# Replacements in an antibody Fv against an archaeal DUF4258 protein

The surface this antibody covers is a patch of β-strands and adjoining loops, where charged side chains and exposed backbone lie beside a few hydrophobic residues. It belongs to a DUF4258 domain-containing protein from an uncultured archaeon. All structures here are computed, so every effect on binding is a prediction, not a measurement.

Target sequence: MKIIFTNHAKVKFKILERHGFKITEDHIKETVENPASKTHGRKDRLIMQRPFDDTHMLRVICEVESNDNVKVIMFYPARRDRYEN

Starting Fv: VH: DVQLQESGPSLVKPSQTLSLTCSVTGDSVSSRSWSWIRKFPGNRLEYMGYVSSTGNALYNPSLKSRISITRDTSKNQYYLDLNSVTTEDTATYYCANTRLDYWGQGTLVTVSA VL: DIVLTQSPATLSVTPGNSVSLSCRASQSVGKGLHWYQQKSHESPRLLIKAASTLASGIPSRFSGSGSGTDFTLSINSVETEDFGMYFCQQGKRLLDTFGGGTKLEIK

HC and LC mark the antibody's heavy and light chains, each numbered sequentially. Every variant is made from, and compared with, the best design so far, called the incumbent.

## HC N56L

What happens when leucine replaces HC N56 in CDR-H2?

Affinity is expected to fall sharply. The asparagine rests against target E65, and leucine would offer that acid a purely hydrophobic neighbor. This mismatch is only an inference, since the variant cannot be placed reliably on the target.

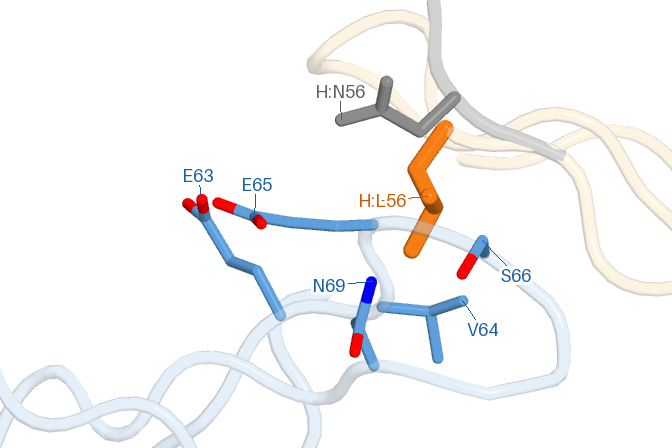
HC N56L overlaid on the incumbent's pose, with the old side chain gray, the new one orange and target E63, V64, E65, S66 and N69 blue. Only one of the repeated predictions is pictured each time, with dashes for its possible hydrogen bonds; only those that persist from model to model count as bonds in the text.

## HC S53V and HC R99H

How do HC S53V and HC R99H fare together?

The pair is expected to reduce affinity greatly. The serine hydrogen-bonds to the backbone of target K43, while the CDR-H3 arginine bonds to the backbones of target H40 and G41 and forms a salt bridge with D44. Valine lacks a hydroxyl, and histidine is shorter than arginine and mostly neutral. No dependable complex emerges, and either replacement could be responsible.

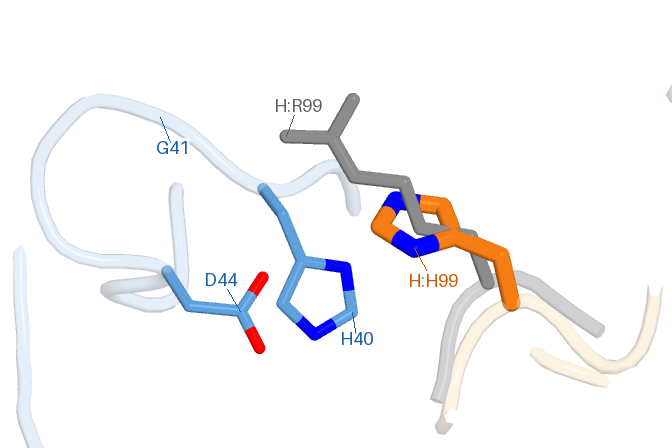
HC R99H with target H40, G41 and D44.

## LC K31R

Does arginine in place of LC K31 matter?

Predicted affinity is essentially unchanged, and the incumbent stays. Both cationic side chains only graze target N85 from CDR-L1. Elsewhere, HC R99 loses its bond to target G41 at no evident cost.

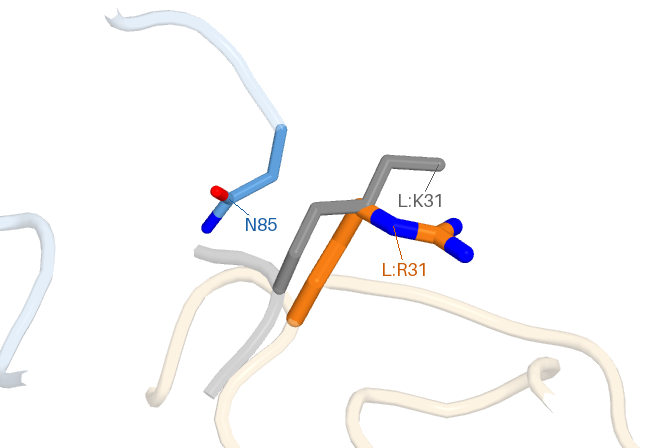
LC K31R beside target N85.

## LC G91D

What does aspartate do in place of LC G91 in CDR-L3?

It is expected to reduce affinity. The glycine's backbone hydrogen-bonds to target K38. An acid near that lysine looks attractive, but the variant's binding mode is uncertain, perhaps because a side chain crowds the site or reshapes the loop.

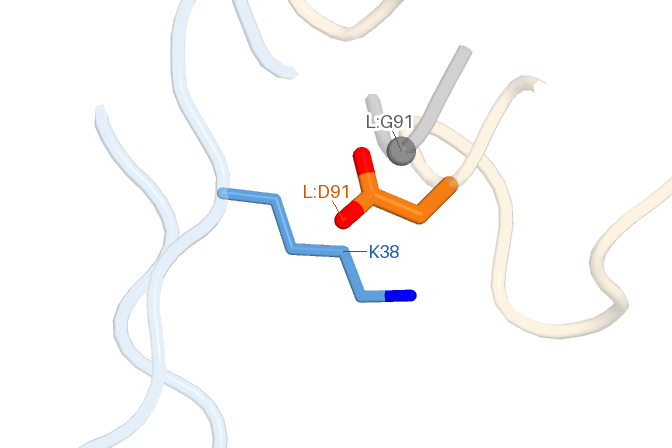
LC G91D beside target K38.

## HC S52I

What follows from replacing HC S52 with isoleucine?

A large reduction in affinity is expected. The serine just brushes target V64, a plausible partner for isoleucine, yet the variant finds no convincing fit. The branched side chain may be too bulky for this part of CDR-H2.

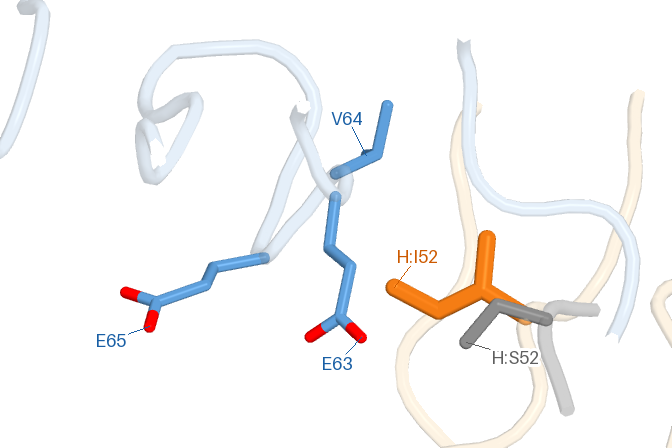
HC S52I overlaid on the incumbent's pose, with target E63, V64 and E65.

## HC S33E

How does glutamate serve in place of HC S33 in CDR-H1?

It is expected to reduce affinity severely. The serine lies against target D44 and bonds to it through its own backbone. A longer, negative side chain would probably crowd or repel that aspartate, though there is no trustworthy complex to confirm this.

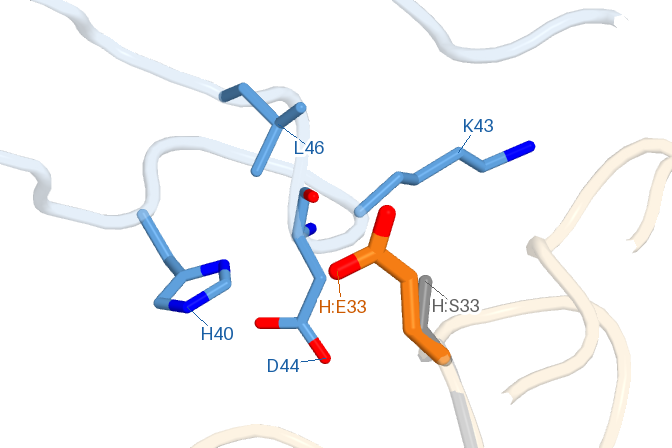
HC S33E overlaid on the incumbent's pose, with target H40, K43, D44 and L46.

## HC N56H

What if HC N56 becomes histidine?

Reduced affinity is expected, though less so than with leucine. The ring is polar but may fit poorly where asparagine meets target E65. Its own contacts cannot be assigned with confidence.

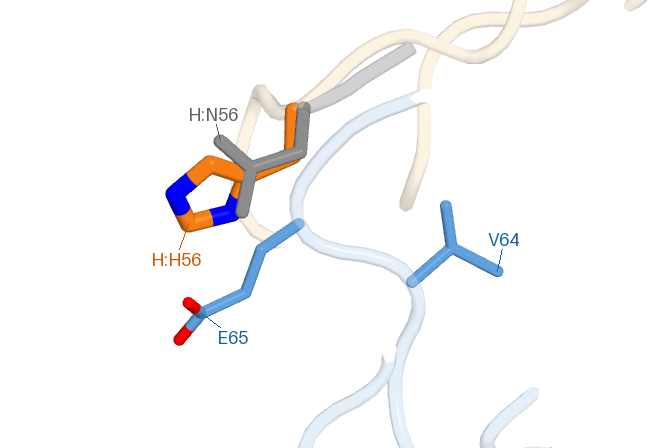
HC N56H with target V64 and E65.

## HC T54S

What comes of trimming HC T54 to serine?

The replacement is expected to enhance affinity, and this variant becomes the incumbent. Threonine hardly reaches target E63, whereas serine hydrogen-bonds to it. Removing the methyl group may let this CDR-H2 hydroxyl turn toward the carboxylate.

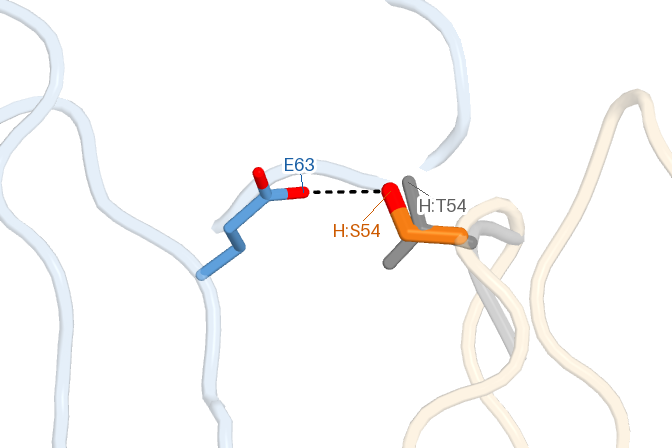
HC T54S beside target E63.

## HC T98V

How does valine compare with HC T98 in CDR-H3?

Enhanced affinity is expected, so valine is carried forward. Threonine only skims target H40, while valine packs against both H40 and D44. The two side chains have nearly the same shape, which suggests that a methyl suits this spot better than a hydroxyl.

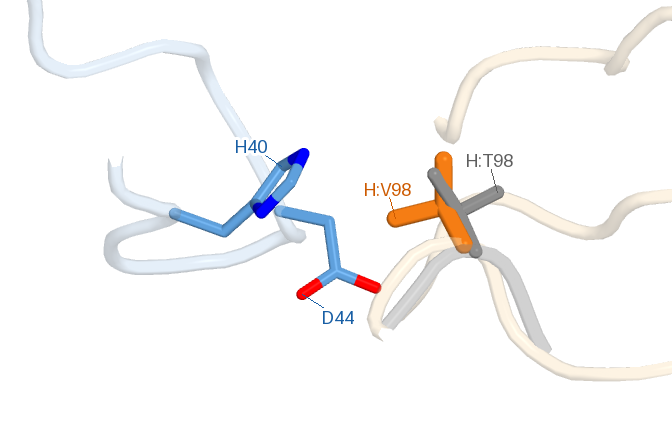
HC T98V with target H40 and D44.

## HC S33N and LC K92L

What is the effect of combining HC S33N with LC K92L?

Together they are expected to enhance affinity, and both enter the incumbent. The asparagine keeps serine's backbone bond to target D44, packs against that residue and adds a hydrogen bond to its backbone. In CDR-L3, leucine gives up lysine's hydrogen bonds to target N34 and the P35 backbone, but stays against P35 and reaches S37. HC R99 loses its bond to target G41.

A neutral amide beside an acid and a hydrocarbon against proline are both reasonable matches, and the gain cannot be assigned to either alone.

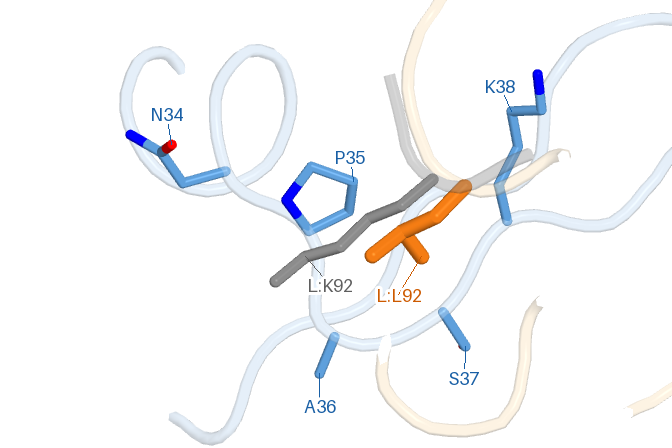
LC K92L with target N34, P35, A36, S37 and K38.

## HC N33A and LC D96A

What if HC N33 and LC D96 both become alanine?

Affinity is expected to hold about level, and the incumbent is kept. HC A33 retains the packing and its own backbone bond to target D44, losing only the extra hydrogen bond. LC A96 drops the salt bridge to target K38.

Elsewhere, HC R99 regains target G41 and LC L94 meets target L46, while HC N56 loses a bond to the backbone of target V64. The lost contacts may be worth little, or the gains may offset them.

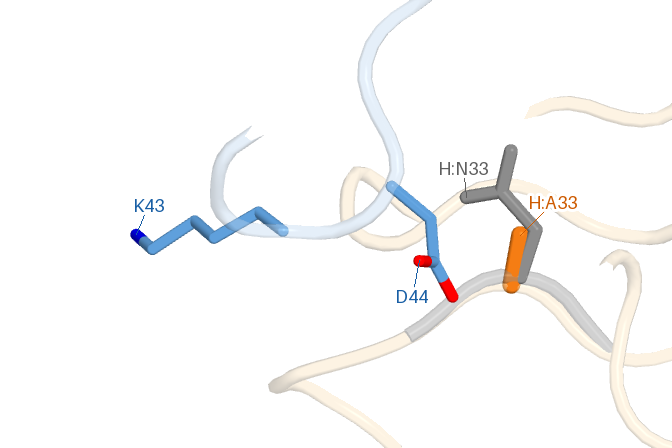
HC N33A with target K43 and D44.

## HC N33K

How does lysine fare in place of HC N33?

A steep drop in affinity is expected. Lysine still touches target D44, but exchanges the hydrogen bonds there for bonds to target H40 and the R45 backbone. Meanwhile HC S53, S54 and N56 all lose their hydrogen bonds to the target. Since glutamate also fares badly here, length may be the problem regardless of charge.

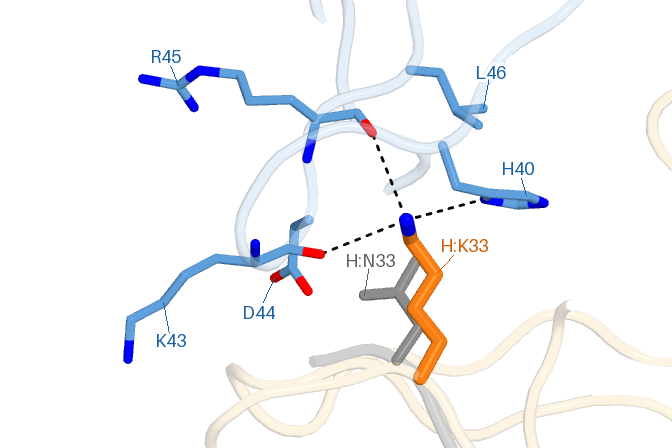
HC N33K with target H40, K43, D44, R45 and L46.

## HC S31A and HC Y50D

Where does pairing HC S31A with HC Y50D lead?

This variant is expected to reduce affinity greatly. The serine has only glancing contact with target K43 and D44, while the tyrosine leans on target V64. Trading that aromatic ring for a charge beside valine seems the likelier cause, but the replacements are not separated and the modeled complex is unreliable.

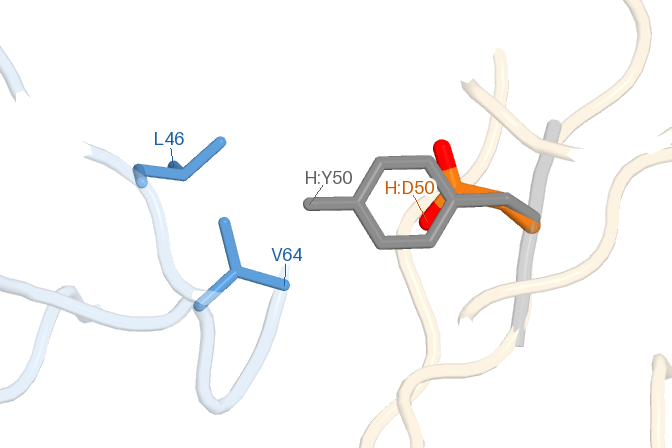
HC Y50D overlaid on the incumbent's pose, with target L46 and V64.

## LC D96T

What does threonine do in place of LC D96?

It leaves predicted affinity much the same and is not adopted. The salt bridge to target K38 disappears with no lasting contact in its place, and HC N56 loses its bond to target V64. As with alanine, the bridge seems dispensable, possibly because the cost of shedding water cancels its attraction.

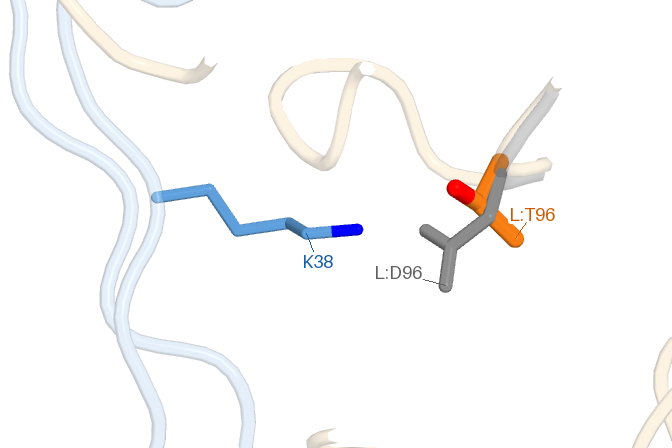
LC D96T beside target K38.

## HC S30G

Does changing HC S30 to glycine make a difference?

No real shift in affinity is expected, so serine stays. Its faint touch on target K43 vanishes with glycine, suggesting that this edge of CDR-H1 contributes little.

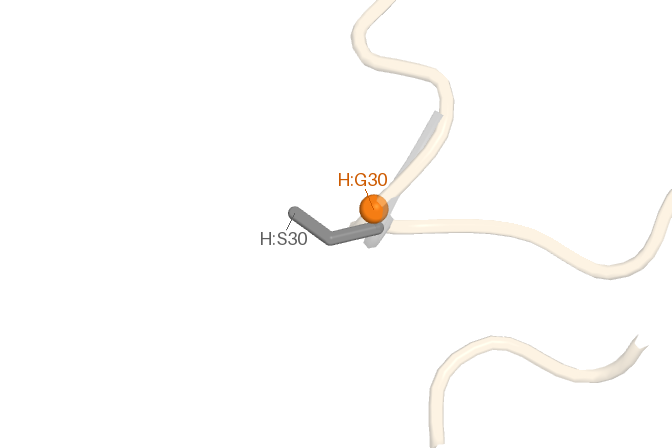
HC S30G, with no target residue close enough to be drawn.

## HC S30T

And what about threonine in place of HC S30?

Predicted affinity again holds steady, and the incumbent stands. Threonine grazes target K43 as serine does, so the added methyl finds no new partner. HC R32 slips away from target D44 without apparent penalty.

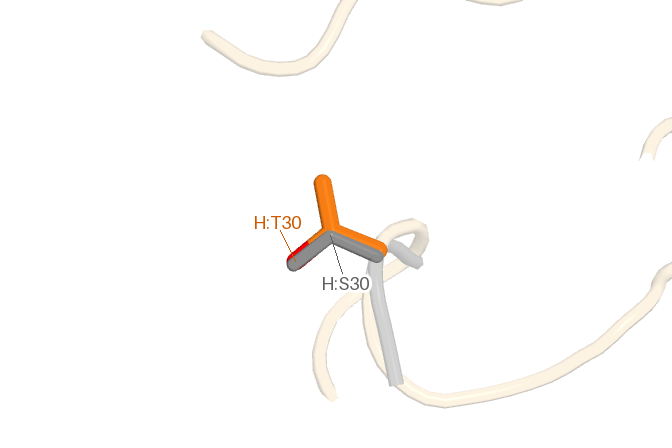
HC S30T, with no target residue near enough to appear.

## HC N56L and HC V98N

What results when HC N56L accompanies HC V98N?

Affinity is expected to be far lower. In the incumbent, HC N56 bonds to the backbone of target V64 and rests on E65, while HC V98 packs against target H40 and D44. Leucine's side chain cannot hydrogen-bond, and asparagine puts a polar group where valine packs. No credible binding geometry emerges. HC N56L is already very costly on its own in the starting design, so the share of HC V98N is unknown.

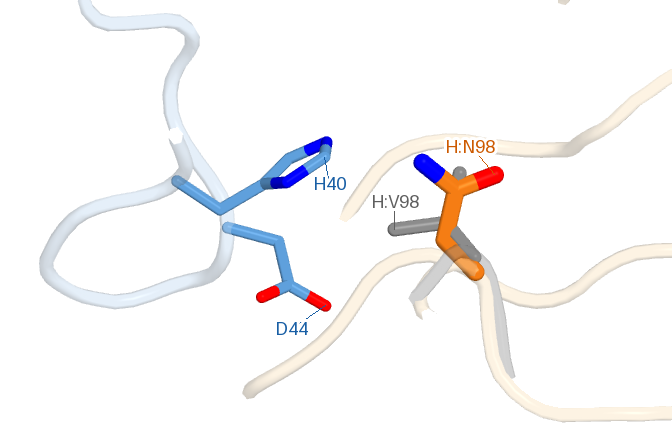
HC V98N overlaid on the incumbent's pose, with target H40 and D44.

## LC R93Y

How does tyrosine compare with LC R93?

Expected affinity is about equal, and arginine is retained. Both bond to target K38 through their backbone, which may explain the tolerance. Tyrosine adds packing on target P35 and LC L94 reaches target V64, but HC N56 loses its bond to that valine.

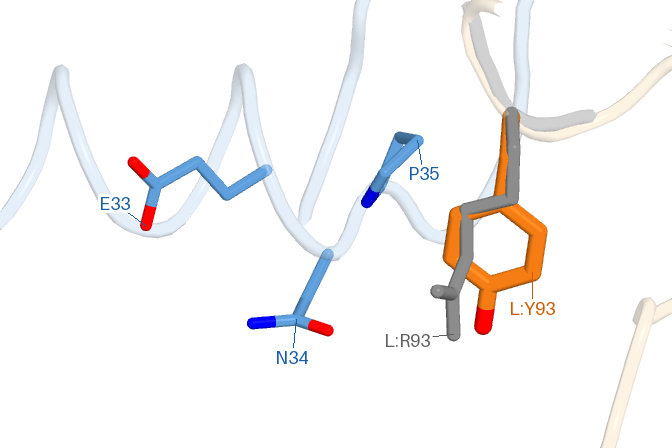
LC R93Y with target E33, N34 and P35.

## HC S33N, HC T54S, HC T98V and LC K92L

These replacements make up the best design overall. Its interface is modeled with confidence, and together they are expected to enhance affinity greatly over the start.

Final Fv: VH: DVQLQESGPSLVKPSQTLSLTCSVTGDSVSSRNWSWIRKFPGNRLEYMGYVSSSGNALYNPSLKSRISITRDTSKNQYYLDLNSVTTEDTATYYCANVRLDYWGQGTLVTVSA VL: DIVLTQSPATLSVTPGNSVSLSCRASQSVGKGLHWYQQKSHESPRLLIKAASTLASGIPSRFSGSGSGTDFTLSINSVETEDFGMYFCQQGLRLLDTFGGGTKLEIK

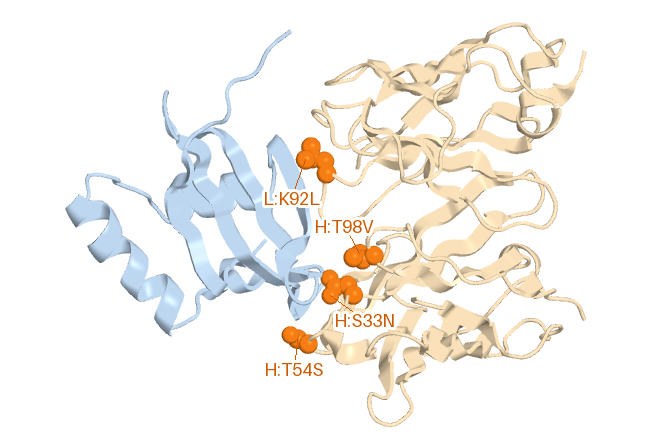
The whole final complex, with the target pale blue, the binder pale orange and the side chains that differ from the start as orange spheres.

## What this target wants from a binder

Around target H40, K43 and D44, the predictions favor a compact, neutral residue at HC 33 and nonpolar valine at HC 98. They also favor keeping the hydroxyl of HC S53 and the long cation of HC R99, although these are only tested together. Along target E63 to N67, they favor small polar side chains: serine at HC 52 and 54, and asparagine at HC 56. HC Y50 and L58 supply packing on target V64.

On the light chain, the favored design holds target K38 through the backbones of LC G91 and R93, with LC L92 against target P35 and LC L94 against target M1 and M48. The salt bridge from LC D96 appears optional, and HC 30, LC 31 and LC 93 tolerate the replacements tried.

The predictions disfavor long charged side chains at HC 33, bulkier ones at HC 52 and 56, and an acid at LC 91 or, less certainly, HC 50. A nearby opposite charge on the target is not reason enough to add a charged residue, as close fit appears to count for more on this surface.